Researcher: This site on the ESAT-6-like protein of Faecalibacterium prausnitzii is a long helical surface where leucines, methionines and aromatic rings lie among polar side chains. A binder has to cover the greasy parts without burying polar groups that have no partner.

The target sequence is: MAKIKVNVDTLRDNANQVTQQIQALESLNSRLDQLLNQIEGSWTGNASEQYLATMRQHKQKTQAMVKVLETFRDYMQRAAARFEGVDHDGATRIRNS

The starting minibinder, 83 residues forming two helices, is: PDEFEEILEEKLKINKKIFKGLQKLVKELDDDDDDDDDDDTIEKIIKVTEKTLKLLKKFRKEFVDDFEQVEKEFKKIEKEKKE

In silico complex, binder last:
């Protein structure tokens, strides 16, 4: 009983930390977009093309990571609710997103 | 500029590892037993979550460092063009 409550609290705290990491990654991605726009708008040439190609890979990988983290965060919240004992007889809480 | 490309490629490898680790972790949790009150299951989820957070913090720190370096290189290139 008490051990399950502590573990549910820990899992929710970890989910909150994952949310913080998602927000930080989205902020980095926004800064990356601004940088890419500056390079595209103000410079053409071989050096510019190298930076654009590399930074686009960073943006793509960061976007993919954010999507996986959102799925994982949702899973962690559902797991915490399940272990807390709010799920009865296959009944699920209605999620209006 | 070429040394910077090597640094960015190394960081892309780290990002790819984290992405694969997260995908594997989500799949493992999906395949686990459905015992609703099993303490071992929630402890496994917590352990995996903590590993994930460690990797994310390391990745973010390295990405911020790399991003600042790219900004420096871009400003250098802009100055050379404006001479």

Modeller: The structures and the direction of each binding change are computed predictions, unconfirmed by measurement. Every mutation is in the binder, and each mutant is compared with the baseline, the best design so far.

Researcher: What does T52V+F63Y do?

Modeller: It ranks better and becomes the baseline. Both positions are in helix 2. Y63 keeps the phenylalanine's contacts with target L28, L32 and H58, reaches T62 and hydrogen-bonds to N29. V52 offers target F72 a methyl in place of a hydroxyl. Either could be the better chemical match.

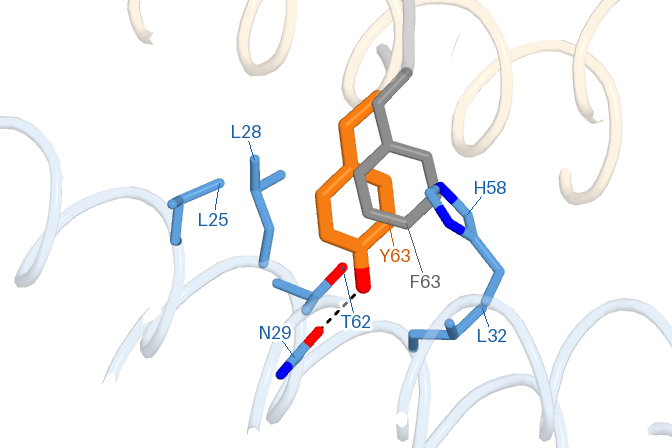
F63Y near target L28, N29, H58 and T62, with the old side chain gray, the new one orange and target residues blue. Only one of the repeated predictions is pictured each time, with dashes for its possible hydrogen bonds; the description keeps to bonds found in a majority of the models.

Researcher: And F67L+F74L, farther along helix 2?

Modeller: Predicted affinity is about unchanged, so the baseline stays. Both leucines lose target L35, but L67 picks up target L28, and binder E71 gains a salt bridge to target R31. These shifts may offset each other.

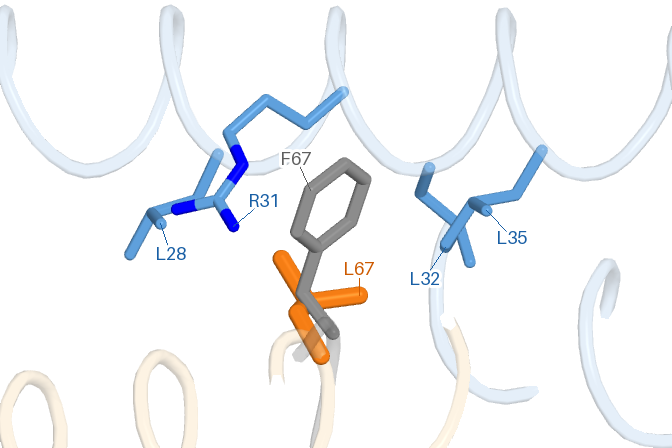
F67L beside target L28, R31, L32 and L35.

Researcher: How does L12M+L53K fare?

Modeller: It is predicted to bind worse. In helix 1, M12 trades target T54 for Q57 and K61. In helix 2, K53 hydrogen-bonds to target N14 and Q17 but loses V18. Those bonds may not repay the lost hydrophobic contact, though M12 could share the blame.

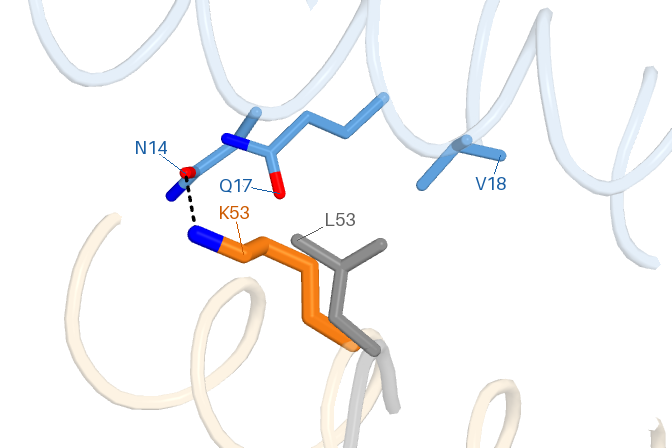
L53K with target N14, Q17 and V18.

Researcher: What about I45G+F74P?

Modeller: That is a large predicted loss, with no reliable placement of the binder. In the baseline, I45 covers target L11 and Y75, and F74 covers target L35, Q38, I39 and S42. Glycine and proline remove that bulk, and both tend to destabilize helices.

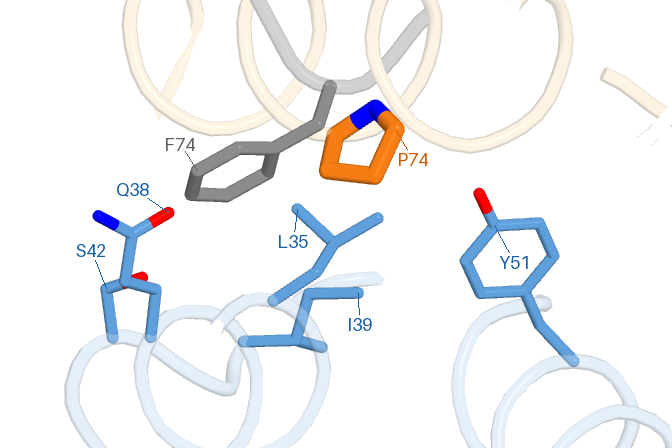
F74P with target L35, Q38, I39, S42 and Y51.

Researcher: What happens with L53E+F59W?

Modeller: Predicted affinity decreases. E53 loses target V18, as the lysine does, which suggests that charge suits this position poorly. W59, midway along helix 2, keeps target L25 and M65 but loses T62, so its larger ring may also contribute.

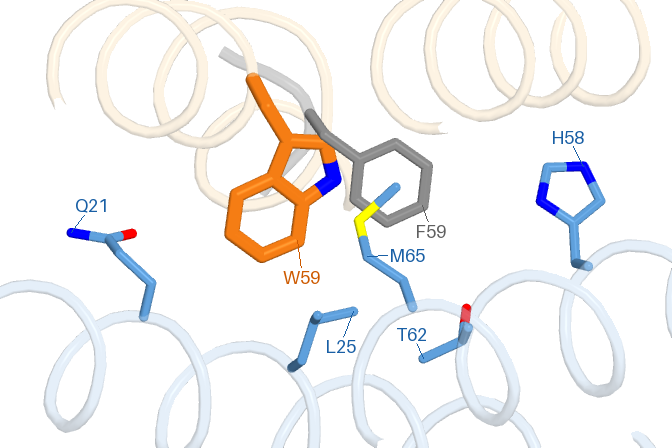
F59W among target L25, T62 and M65.

Researcher: And I46H+F67W?

Modeller: This mutant is superior by the score, and both mutations carry forward. W67 retains target R31, L32 and L35 and extends to M55 and H58, while H46, early in helix 2, keeps target T10 but loses N7. Helix 1 also gains hydrogen bonds to target H58 and T62. The broad indole is a plausible cause, but its effect is not isolated.

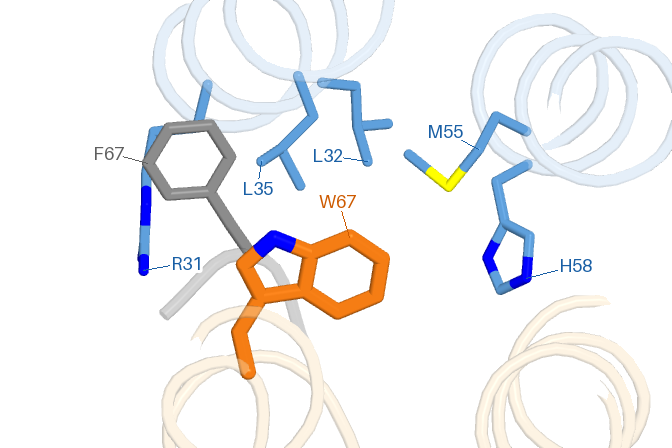
F67W with target R31, L32, L35, M55 and H58.

Researcher: What comes of I42L+F74W?

Modeller: It is predicted to bind better and becomes the baseline. L42, near the start of helix 2, meets target N7 and F83 just as isoleucine does. W74 keeps target L35, Q38 and I39, and exchanges W43 for S42 and Y51. A wide ring with a polar NH may suit this mixed patch, although L42 could help too.

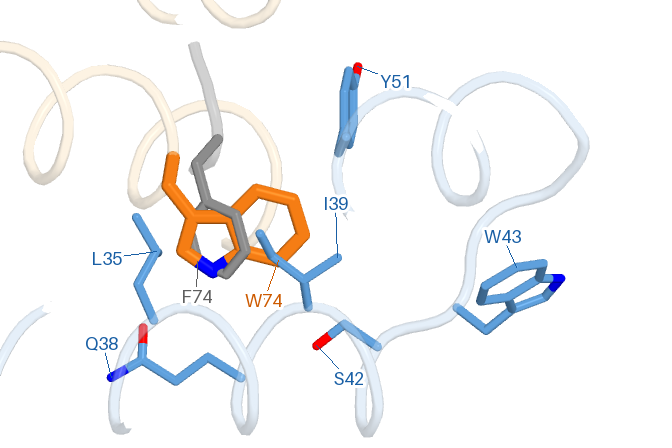
F74W with target L35, Q38, I39, S42, W43 and Y51.

Researcher: How about L29Y+T49L?

Modeller: It ranks far worse, and the complex cannot be modelled with confidence. In the baseline, L29 in helix 1 touches target F72 and Y75, and T49 in helix 2 touches target N14, F72 and M76. Enlarging two side chains around the same ring may overcrowd it.

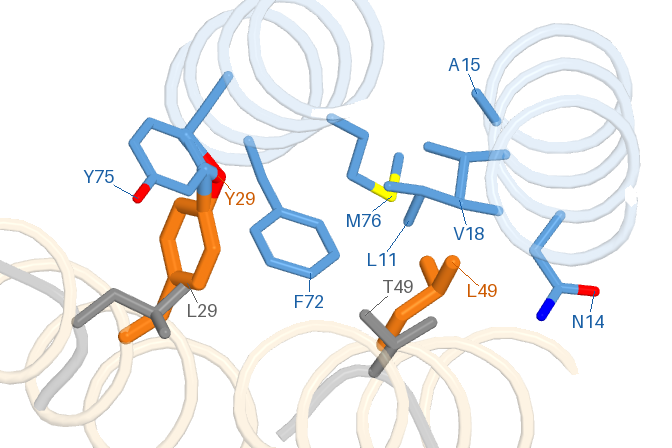
T49L and L29Y around target N14, F72, Y75 and M76.

Researcher: And L8Y+K81E, near the binder's two ends?

Modeller: The result is a predicted loss, and the binder sits differently. L8 lies against target Y51, T54 and M55, with a backbone hydrogen bond to H58, whereas Y8 only grazes that histidine. E81 loses the lysine's hydrogen bond to the backbone of target S42. Either change could drive the shift.

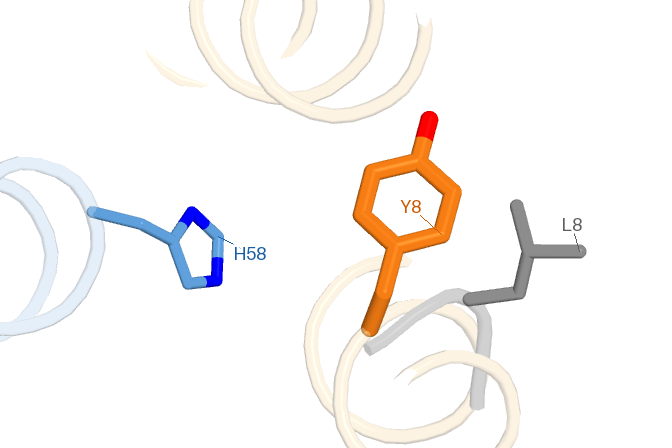
L8Y near target H58, with the old binder laid onto the new pose.

Researcher: What does L8F+D38T+L56Y give?

Modeller: It is far inferior by the score, and no dependable binding geometry emerges. Rings replace leucines facing target Y51, T54 and M55 at position 8, and target Q21 and L69 at position 56. The binder's loop also loses the charge that pairs D38 with target R82. Crowding and the missing charge are both possible causes.

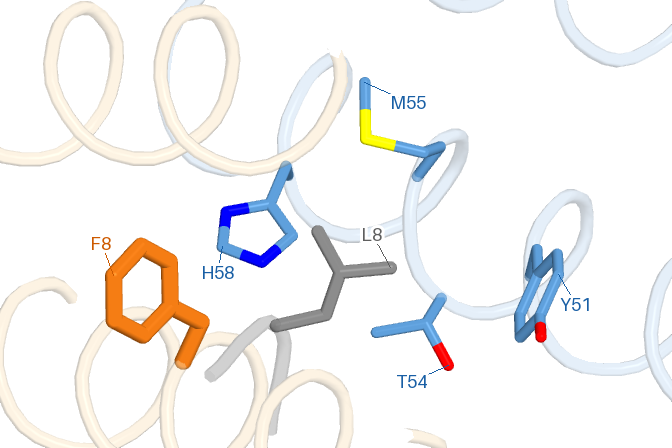
L8F laid onto the earlier design's pose, beside target Y51, T54, M55 and H58.

Researcher: Where does K16G+F59M land?

Modeller: It ranks about level and is not kept. G16, in helix 1, gives up a hydrogen bond to target Q57 and contact with K61. M59 holds target L25 but loses M65. New contacts from binder L12 to target K61 and binder R60 to target A24 may compensate.

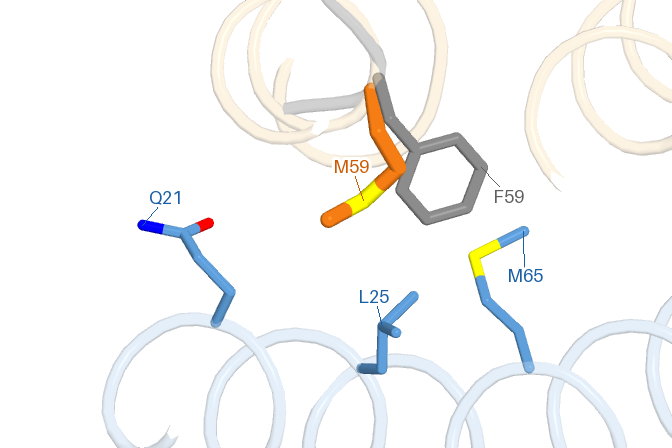
F59M with target Q21, L25 and M65.

Researcher: And L12I+F59Y?

Modeller: Predicted affinity decreases sharply. L12 rests against target Q57 and H58, but I12 only brushes target T54 and Q57, and the binder's N-terminal end loses hydrogen bonds to target Y51 and H58. Y59 keeps target L25 and M65. Isoleucine's branching may fit poorly, or the added hydroxyl may be costly to bury.

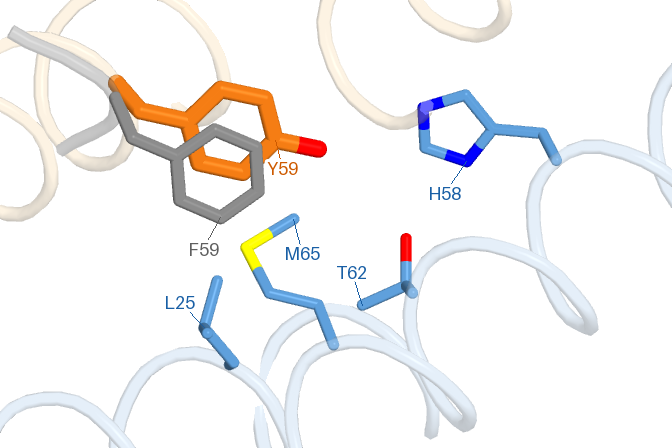
F59Y with target L25, H58, T62 and M65.

Researcher: What about L56Y+E78P?

Modeller: It is predicted to bind far worse. The contacts do not explain this: Y56 keeps target Q21 and L69, adds L25 and hydrogen-bonds to the Q21 backbone, while P78 loses only faint contacts with target Q38 and S42. Proline may disrupt the end of helix 2, though both mutants carrying L56Y fare badly.

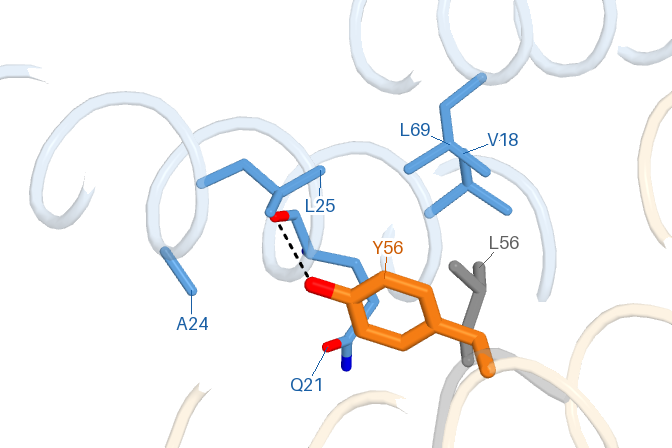
L56Y among target Q21, L25 and L69.

Researcher: How does L56I+F59Y compare?

Modeller: It shows a large predicted loss. I56 keeps target Q21 and L69, and Y59 adds hydrogen bonds to target H58 and T62. Yet binder D2, F4 and L8 lose the same interactions as in the other F59Y mutant. That suggests the hydroxyl disturbs helix 1's fit, although F59Y never appears alone.

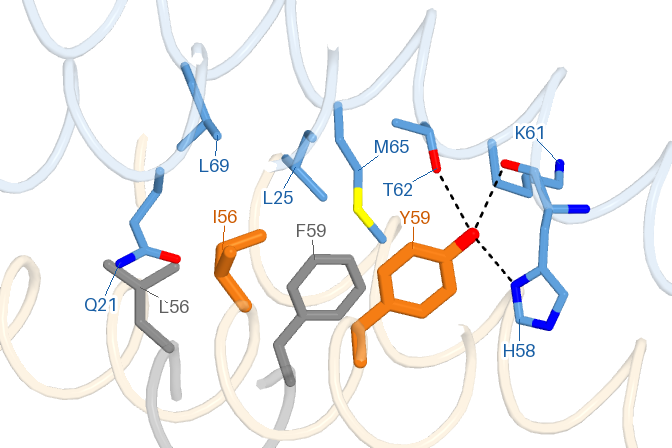
F59Y and L56I near target Q21, H58, T62 and L69, with the old binder laid onto the new pose.

Researcher: And K16I+E71Q?

Modeller: Predicted binding is essentially the same, so the baseline stands. I16 stays against target K61 without the hydrogen bond to Q57, and Q71 in helix 2 loses the salt bridge to target R31. Both polar links seem dispensable, perhaps because water competes for them.

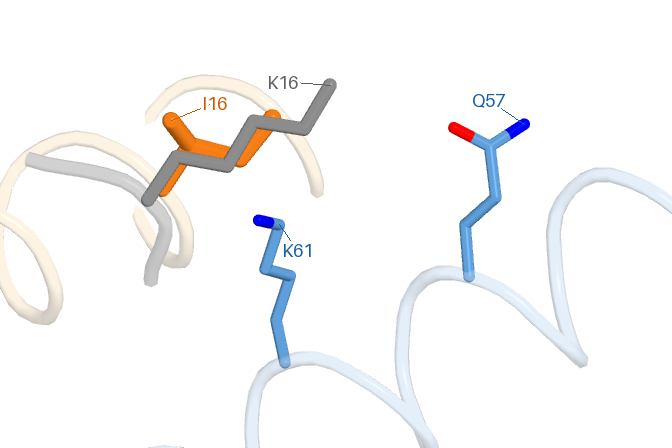
K16I beside target Q57 and K61.

Researcher: What does V26A+D30K+H46I do?

Modeller: Predicted affinity increases, and all three are kept. Restoring I46 turns histidine's glancing contacts with target N7 and T10 into firm ones. In helix 1, A26 still touches target F72, which binder L22 now also reaches. Position 30 has no stable contact before or after, but the salt bridge to target R82 moves from binder D38 to D33. The credit cannot be divided.

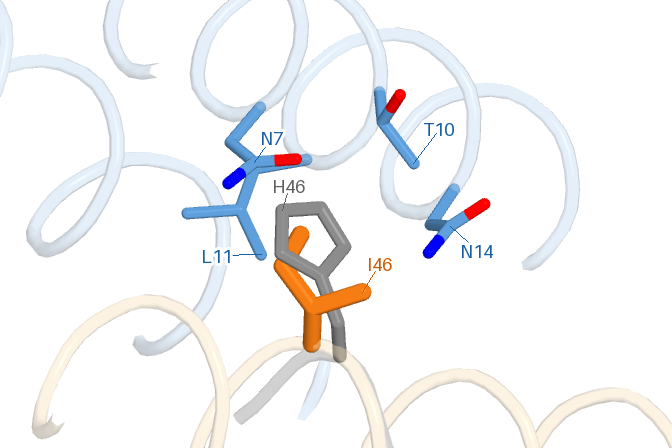
H46I with target N7, T10, L11 and N14.

Researcher: And F19I+D34E?

Modeller: That mutant ranks far worse. In helix 1, F19 spans target A64, M65 and V68, whereas I19 reaches only the methionine. Loop position 34 makes no lasting contact either way, though neighbouring D35 loses its backbone hydrogen bond to target R82. Losing the ring's coverage seems the likelier cause.

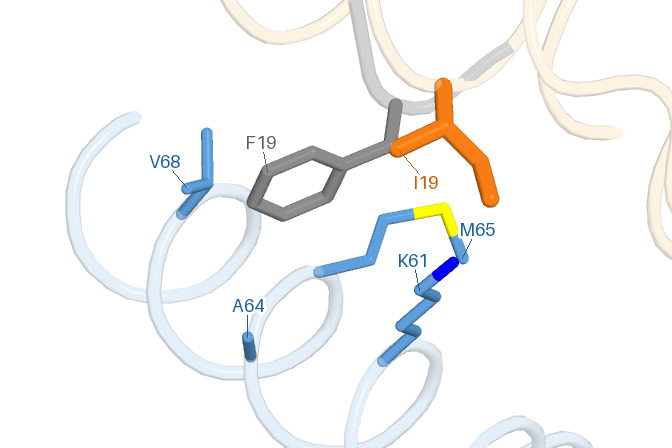
F19I with target A64, M65 and V68.

Researcher: Which design is best overall?

Modeller: The one carrying V26A+D30K+I42L+T52V+F63Y+F67W+F74W. It ranks far better than the start, and its interface is confidently predicted.

Its sequence is: PDEFEEILEEKLKINKKIFKGLQKLAKELKDDDDDDDDDDTLEKIIKVTEKVLKLLKKFRKEYVDDWEQVEKEWKKIEKEKKE

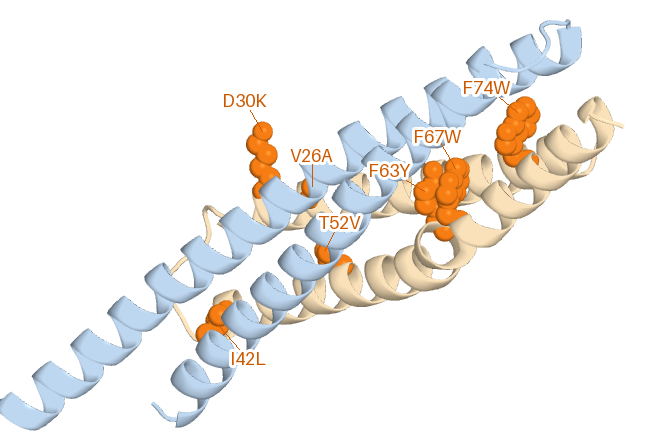
The final complex, with the target pale blue, the binder pale orange and side chains that differ from the start as orange spheres.

Researcher: So what does this target want from a binder?

Modeller: The predictions favor a long hydrophobic face with aromatics in particular places, though grouped mutations make each preference an inference. On helix 2, they favor tyrosine at 63, finally hydrogen-bonded to target H58 and T62, tryptophan at 67 against target L32 and M55, and tryptophan at 74 against target I39 and Y51. On helix 1, they favor phenylalanine at 19 over target M65 and V68.

Elsewhere on the binder, they favor leucine at 8, 12, 29, 53 and 56, aliphatic side chains at 42, 45, 46 and 52, and a compact threonine at 49. Position 59 suits phenylalanine and seems to tolerate methionine, while the polar links at 16 and 71 look optional. The predictions argue against rings at 8 or 56, extra bulk at 29 and 49 together, charge at 53, tyrosine at 59, and glycine or proline in helix 2.